Client: The target is a SWIM zinc finger protein from Desulfallas thermosapovorans, possibly one domain of it: MLRRLLGKVDDGRFGRALAGMQAGWQWECKERKAGYVEGYVKHGSKQYMVVIERRGRGGTARCSCEDAVKRGVLCKHIAFAAMSELGLAAAARSAHRQLQVLGR

The starting binder is a nanobody: EVQLQASGGGFVQPGGSLRLSCAASGSLADLLVVGWFRQAPGKEREFVSAIRLSSNGISYYADSVKGRFTISRDNSKNTVYLQMNSLRAEDTATYYCAPIFDPAALRNPSYWGQGTQVTVSS

In silico complex, binder last:
């Protein structure tokens, strides 16, 4: 779901999502369940709702920002949310591996 | 899952060059993006460069390294490279490569593999 969605993000918006990471954007997940993720991309006083849903083998996404609403595109906020969710999953796998190695 | 290992660091004079390697334990095709990060003693880890592993392989750079560093890949070797030219003392750091660079995940020590030391000194 998330990987296929990120693959569809154009290079310019992907680059702006990376810039958001450097600018201290935050992802706050409100709900996570099978095939569904909802939350907010936050920077300063601005926040944008992002919803990602499984659709067949891939996914659909929406965001409350003007770029997504007016253009119907996978915006920089959707890309940032998807990267953040993939990063959280990778971190969780790494923590489990560390516990197994340390016997904790 | 695909693990990444950074290597190729060393000692170099200001103005010199080094090429770092980020070798994958499996296929690079299983990754969407590989990023390079660095951390100097007493400083926070910072973004250096990233490459999308889609068919186009578009590259991204932090402003501090634009025009001096070039990220590339060789799919036949399952390796991403960072060519560092015109090196400066402020480029001295441990360099890491990672498949995903979400700030929250990047704070977890188990997310990062072993880094490679780059020391630029006269």
């Amino acid at each position: 779901m998330l990987r296929r969605l990120l693959g569809k993000v154009d290079d310019g918006r992907f680059g702006r999502a990376l810039a958001g990471m450097q600018a201290g954007w935050q992802w706050e997940c409100k709900e996570r369940k099978a095939g569904y993720v909802e939350g907010y991309v936050k920077h300063g006083s601005k926040q944008y709702m992002v919803v990602i849903e499984r659709r067949g083998r891939g996914g659909t996404a929406r965001c409350s920002c003007e770029d997504a609403v007016k253009r119907g595109v996978l915006c920089k906020h959707i890309a940032f949310a998807a990267m953040s969710e993939l990063g959280l999953a990778a971190a969780a796998r790494s923590a489990h591996r560390q516990l197994q190695v340390l016997g904790r | 899952e695909v693990q990444l290992q950074a290597s190729g660091g060393g000692f170099v004079q200001p103005g010199g060059s080094l090429r770092l390697s980020c070798a994958a334990s499996g296929s690079l095709a299983d990754l969407l993006v590989v990023g390079w990060f660095r951390q100097a003693p007493g400083k926070e880890r910072e973004f250096v460069s990233a490459i999308r592993l889609s068919s186009n392989g578009i590259s991204y750079y932090a402003d501090s390294v634009k025009g001096r560093f070039t990220i590339s890949r060789d799919n036949s070797k399952n390796t991403v490279y960072l060519q560092m030219n015109s090196l400066r003392a402020e480029d001295t750091a441990t360099y890491y490569c990672a498949p995903i660079f979400d700030p929250a995940a990047l704070r977890n020590p188990s997310y990062w593999g072993q880094g490679t030391q780059v020391t630029v000194s006269s």

Where does it sit?

Consultant: On a mostly helical site, including target Arg3, Leu6, Asp11, Phe14, Leu18, Met21 and a stretch from Phe80 to Ser94. Numbering is sequential along each chain, and residues are the binder's unless we call them the target's. All structures and outcomes here come from computation, not from measurement.

Client: The start is our incumbent, the design to beat. What about Asp30 to Glu with Leu106 to Pro? Asp30's backbone hydrogen-bonds to target Arg3; Leu106 grazes target Met21.

Consultant: The pair is predicted to be neutral. Glu30 keeps the bond, as expected for a backbone contact, and Pro106 makes no lasting contact.

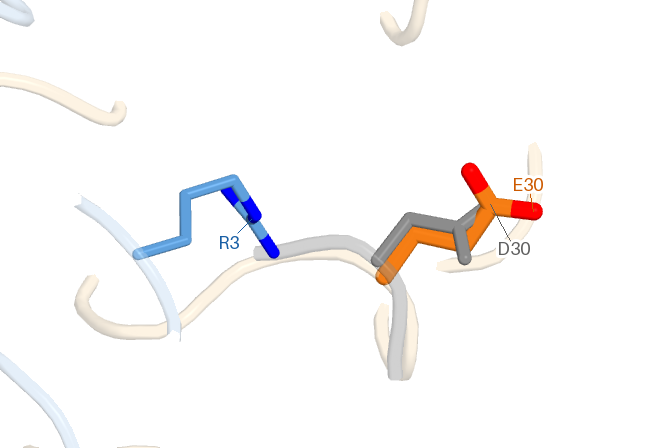
Asp30 to Glu beside target Arg3, with the old side chain gray, the new one orange and the target blue. Only one of the repeated predictions is pictured each time, with dashes for its possible hydrogen bonds; the discussion ignores those that don't recur across predictions.

Client: Arg52 to Val with Phe101 to Tyr? In CDR2, Arg52 hydrogen-bonds to the backbone of target Leu6 and Val9, forms a salt bridge with target Asp11 and rests on target Phe14. Phe101, in CDR3, brushes target Met21 and Met83.

Consultant: Predicted affinity falls. The binder shifts, with Val52 against target Arg3 and Tyr101 against target Gly87. Valine cannot supply arginine's polar bonds, which is the likely cost.

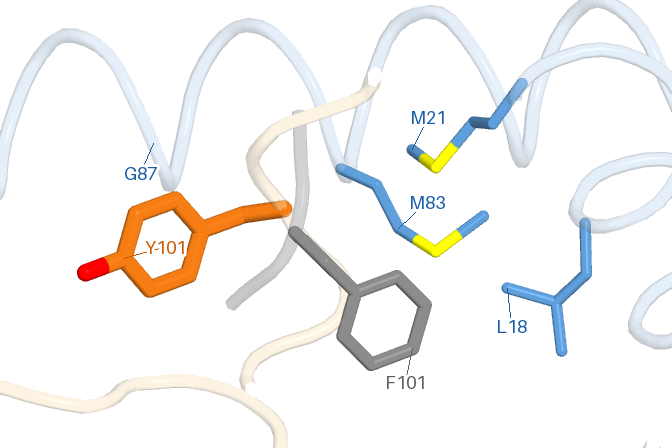
Phe101 to Tyr, with target Leu18, Met21, Met83 and Gly87.

Client: Ile100 to Gln with Ser110 to Pro? Ile100 skims target Met83, and Ser110 target Ser94 and Gln98.

Consultant: It ranks about level. Gln100 just reaches target Arg3 and Leu86, and Pro110 has no stable partner. Only marginal contacts seem to be at stake.

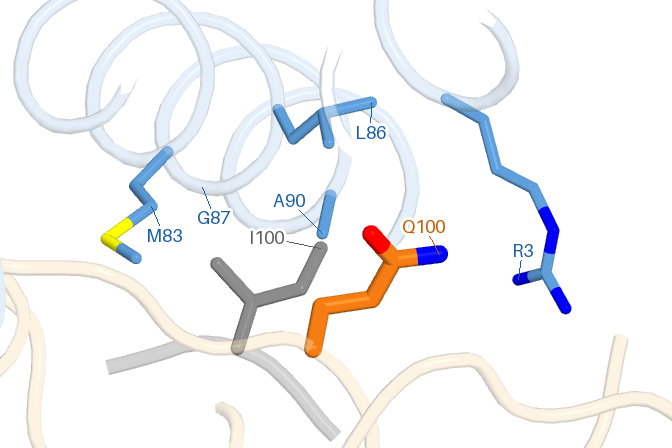
Ile100 to Gln, with target Arg3, Met83 and Leu86.

Client: Leu32 to Glu with Ala104 to Ile? Leu32, in CDR1, lies against target Arg3 and Leu6; Ala104 has no regular contact.

Consultant: Predicted affinity hardly moves. Glu32 keeps only target Arg3, whose positive charge may compensate, and Ile104 finds no partner.

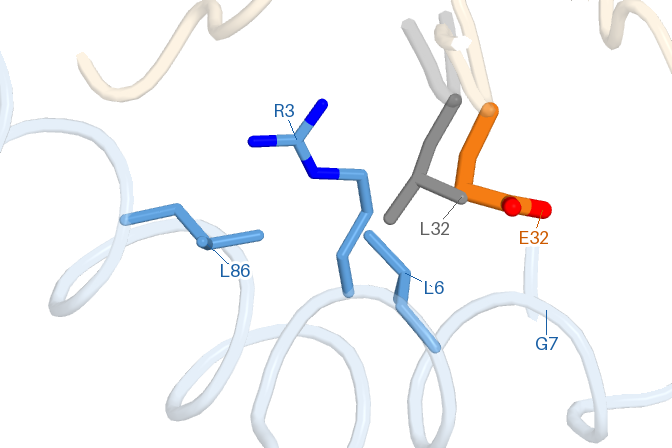
Leu32 to Glu, with target Arg3 and Leu6.

Client: Leu31 to Phe with Asn108 to Thr? Neither original consistently touches the target.

Consultant: This step is predicted to be neutral. The replacements stay out of contact too. Glu1 loses its salt bridge to target Arg93, apparently at little cost.

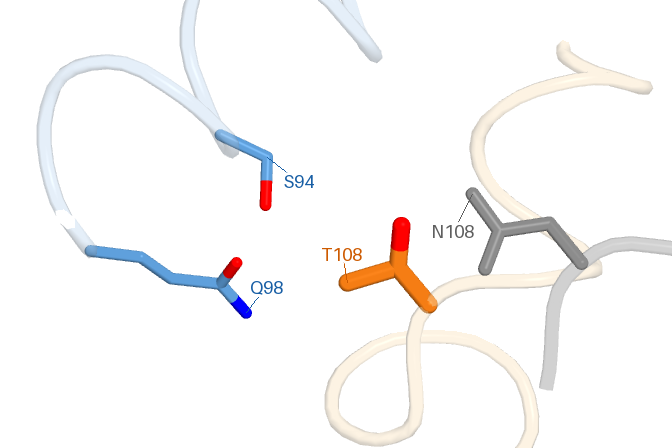
Asn108 to Thr near target Ser94 and Gln98, with the old binder overlaid on the new pose.

Client: Arg52 to Ile with Ser110 to Asn? That changes the network around target Asp11 and the faint contacts with target Ser94 and Gln98.

Consultant: It comes out behind in the prediction. The binder shifts, Ile52 leans on target Arg3 and Leu6, and Asn110 sits free. As with valine, hydrophobic packing seems a poor substitute for arginine's bonds.

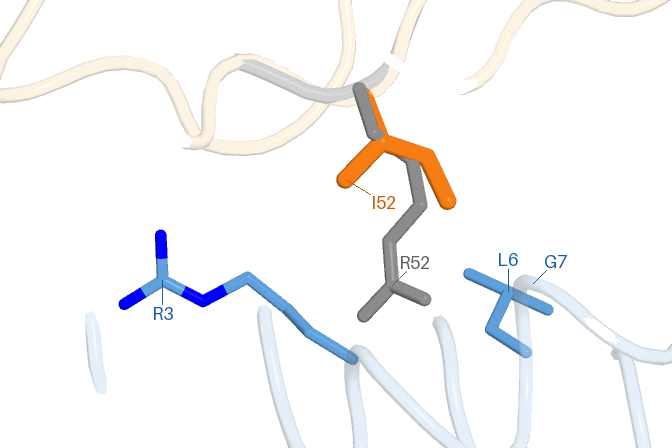
Arg52 to Ile near target Arg3, Leu6 and Gly7, with the old binder overlaid on the new pose.

Client: Asp30 to Ser with Phe101 to Gly? Asp30 has that backbone bond to target Arg3, and Phe101 its light touch on target Met21 and Met83.

Consultant: Predicted affinity decreases. Ser30 only grazes target Arg3, Gly101 loses contact, and Phe47 trades target Gln22 for target Leu18. Glycine may loosen CDR3, though either mutation could be responsible.

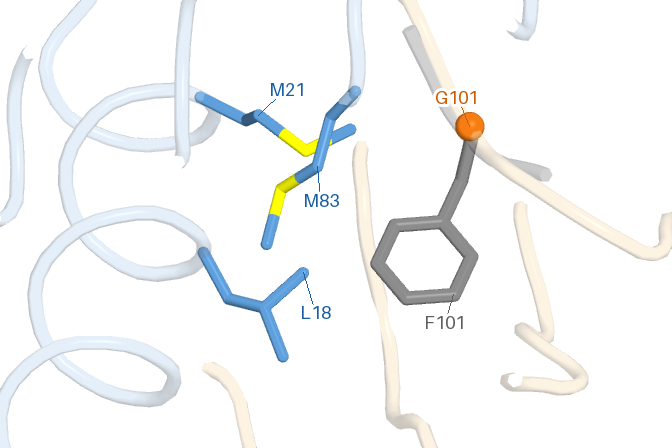
Phe101 to Gly, with target Leu18, Met21 and Met83.

Client: Phe101 to Asp with Pro103 to Leu? Phe101 has only those light contacts, while Pro103 sits against target Met21 and Phe80.

Consultant: This ranks higher and becomes the incumbent, so both mutations carry forward. In a shifted pose, Asp101 forms a salt bridge with target Arg3 and lies against target Leu86; Leu103 has no lasting contact. The charge pair plausibly helps, but removing proline may also reshape the loop.

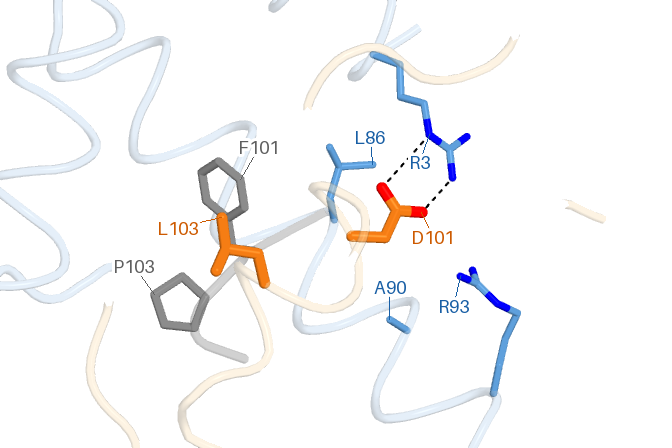
Phe101 to Asp and Pro103 to Leu near target Arg3 and Leu86, with the old binder overlaid on the new pose.

Client: Asp101 to Glu with Arg107 to Asn? Asp101 holds that new bridge, and Arg107 hydrogen-bonds to the backbone of target Trp25.

Consultant: It roughly ties the incumbent, which stays. Glu101 keeps aspartate's contacts and adds target Ala90, while Asn107 loses the hydrogen bond. Either acid seems to fit.

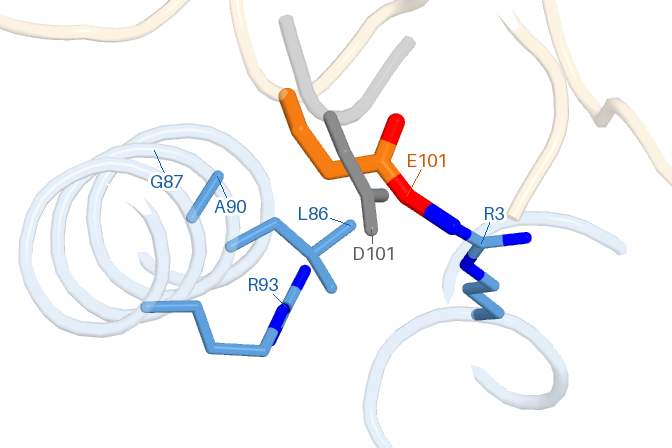
Asp101 to Glu, with target Arg3, Leu86 and Ala90.

Client: Ala105 to Asp with Ser110 to Thr? They lightly touch target Gly87 and Gln98, respectively.

Consultant: Predicted affinity falls sharply. Asp105 skims target Gly87 and Ala91, and Thr110 has no partner. The contacts don't explain so large a drop; an unpaired charge beside the helix might.

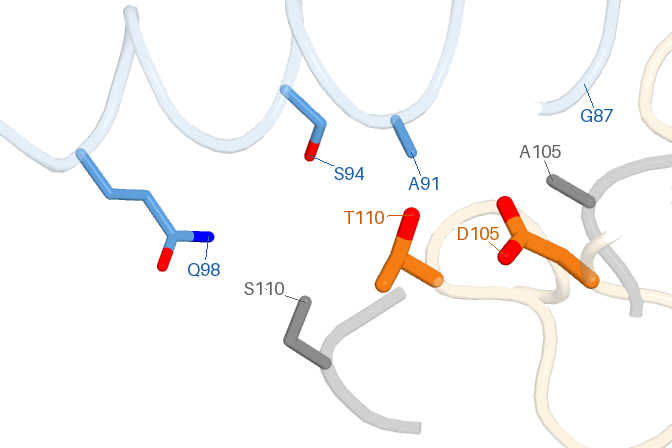
Ala105 to Asp and Ser110 to Thr, with target Gly87, Ala91, Ser94 and Gln98.

Client: Asp101 to Leu with Asp102 to Asn? The former pairs with target Arg3; the latter just reaches target Ala90.

Consultant: The ranking is about unchanged. Leu101 settles against target Phe14, Leu18 and Met83, and Asn102 hydrogen-bonds to target Ser84. These gains may offset the lost salt bridge.

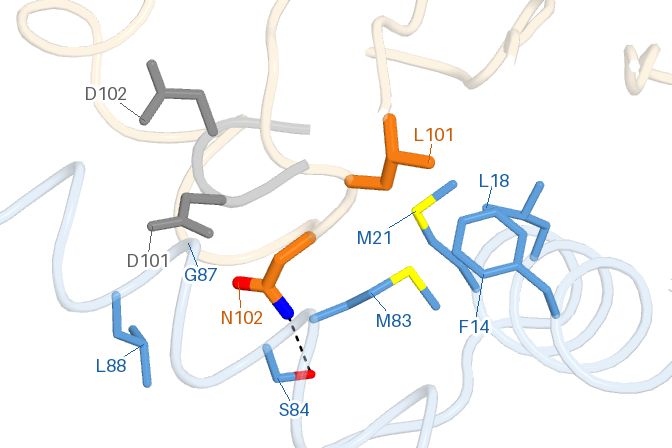
Asp101 to Leu and Asp102 to Asn near target Phe14, Leu18, Met83 and Ser84, with the old binder overlaid on the new pose.

Client: Arg52 to Leu with Ile58 to Leu? Both contact target Asp11, the arginine through its salt bridge and the isoleucine by packing.

Consultant: This comes out far behind in the prediction. The binder cannot be placed reliably, so there are no new contacts to interpret. Losing arginine is the main suspect.

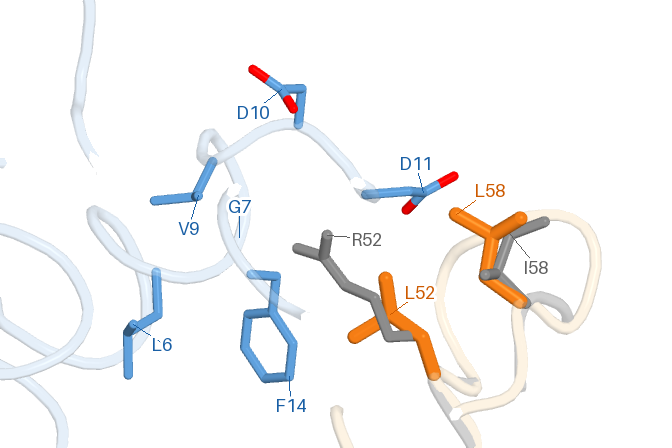
Arg52 to Leu and Ile58 to Leu, overlaid on the incumbent's pose beside target Leu6, Val9, Asp11 and Phe14.

Client: Arg52 to Leu with Tyr111 to Met? Arg52 has its usual network, and Tyr111 rests on target Ala90.

Consultant: The pair is predicted to be strongly deleterious. The pose shifts, Leu52 meets only target Leu6, and Met111 loses contact. Leu32 leaves target Leu6 and Val33 leaves target Phe14, as with Val52 and Ile52, suggesting that arginine positions the whole binder.

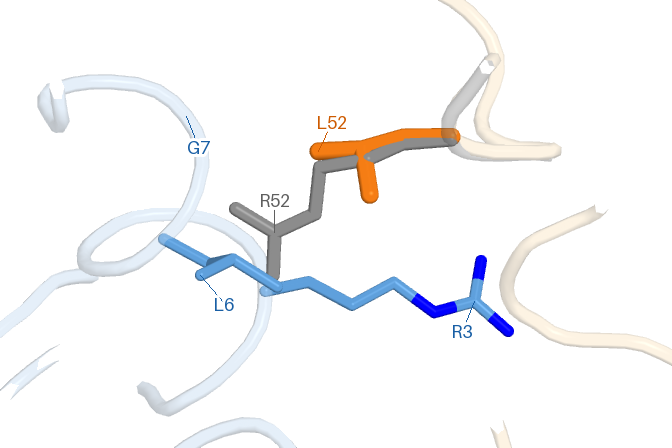
Arg52 to Leu near target Arg3, Leu6 and Gly7, with the old binder overlaid on the new pose.

Client: Asp101 to Asn with Tyr111 to Trp? Asp101 contacts target Arg3 and Leu86, and Tyr111 target Ala90.

Consultant: It ranks lower. Asn101 keeps target Leu86 and makes a backbone-to-backbone hydrogen bond with target Gly87, while Trp111 lies on target Ala91 and Ser94. These perhaps fail to repay the lost salt bridge.

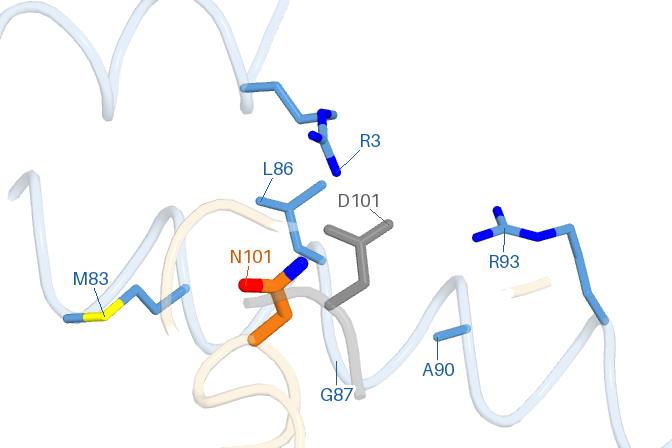
Asp101 to Asn, with target Arg3, Leu86 and Gly87.

Client: Leu32 to Tyr with Asp101 to Ile? Leu32 now touches only target Leu6, and Asp101 bridges to target Arg3.

Consultant: Predicted affinity decreases steeply. Tyr32 lies against target Arg3 instead, and Ile101 makes just a backbone bond to target Gly87. Unlike Leu101, it gains no hydrophobic packing, so two useful contacts may go unreplaced.

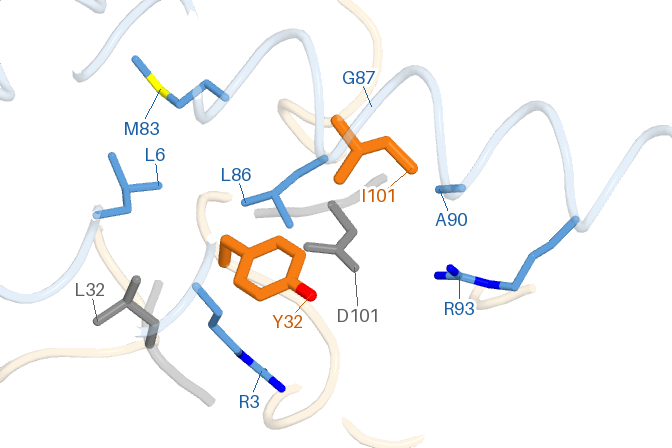
Asp101 to Ile and Leu32 to Tyr, with target Arg3, Leu6 and Gly87.

Client: Asp30 to Ser with Ala105 to Phe? Asp30 now has no regular partner, and Ala105 brushes target Gly87.

Consultant: This step is predicted to be deleterious. Neither new residue holds a contact, so the interface offers no clear explanation.

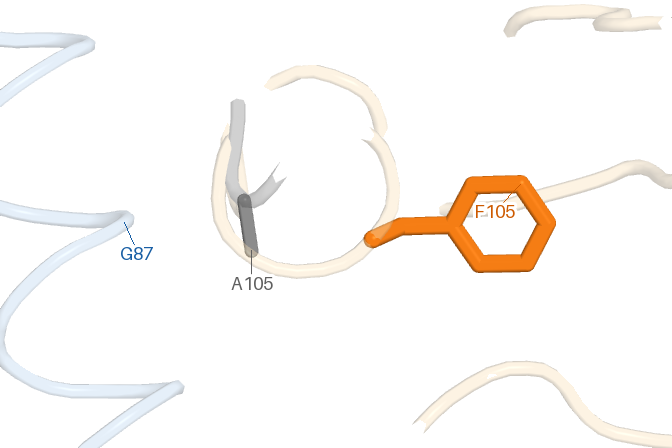
Ala105 to Phe, with target Gly87.

Client: Ala104 to Phe with Ser110 to Asp? Ala104 now sits against target Gly87, and Ser110 grazes target Gln98.

Consultant: Predicted affinity rises, and both mutations join the incumbent. Phe104 nestles among target Met21, Phe80, Met83 and Ser84, and framework Phe37 also reaches target Met21. Asp110 has no stable contact, so the ring covering this largely hydrophobic patch is the likelier cause, though no variant isolates it.

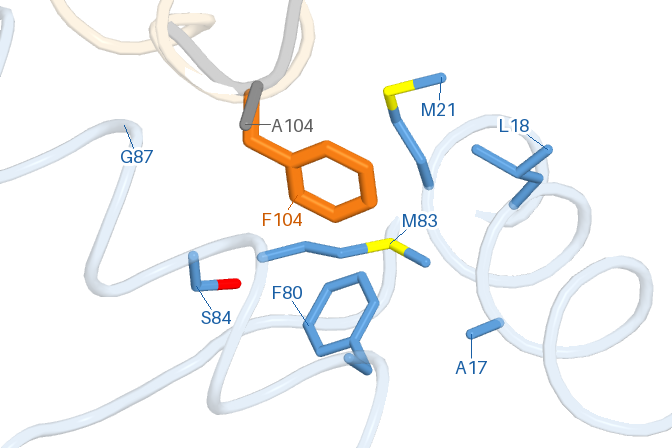
Ala104 to Phe, with target Met21, Phe80, Met83 and Ser84.

Client: Leu32 to Val with Ile58 to Thr? They lie against target Leu6 and Asp11, respectively.

Consultant: It ranks below the incumbent. Thr58 adds a hydrogen bond to target Asp11, but Val32 swaps target Leu6 for target Arg3. That swap may cost something, although Glu32 makes it without evident penalty, so the cause is uncertain.

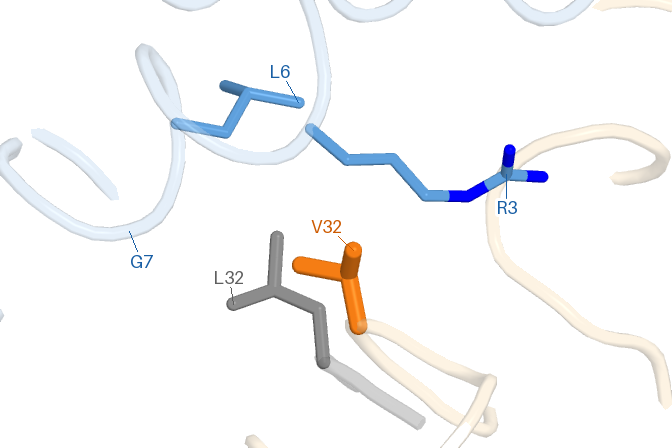
Leu32 to Val, with target Arg3, Leu6 and Gly7.

Client: Which design is best overall?

Consultant: The one carrying Phe101 to Asp, Pro103 to Leu, Ala104 to Phe and Ser110 to Asp. It ranks above the start, with moderate confidence in its predicted interface: EVQLQASGGGFVQPGGSLRLSCAASGSLADLLVVGWFRQAPGKEREFVSAIRLSSNGISYYADSVKGRFTISRDNSKNTVYLQMNSLRAEDTATYYCAPIDDLFALRNPDYWGQGTQVTVSS

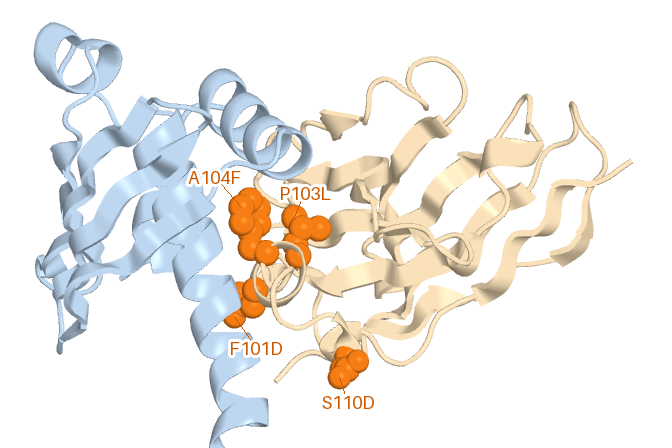
The final complex, with the target pale blue, the binder pale orange and the mutated side chains as orange spheres.

Client: What does this target want from a binder?

Consultant: The mutations come in pairs, so single roles are inferred. Above all, the predictions favor arginine at 52, bonding to target Asp11 and the nearby backbone, while Leu32, Val33, Ile58 and Tyr60 pack around it. In CDR3 they favor an aromatic ring at 104 on target Met21, Phe80 and Met83, and an acid at 101 facing target Arg3, though Leu101 with Asn102 ranks similarly. They also favor keeping small Ala105 against target Gly87 and Tyr111 on target Ala90.

They disfavor aliphatic residues at 52, charge or bulk at 105, and giving up the salt bridge at 101 without new packing in return.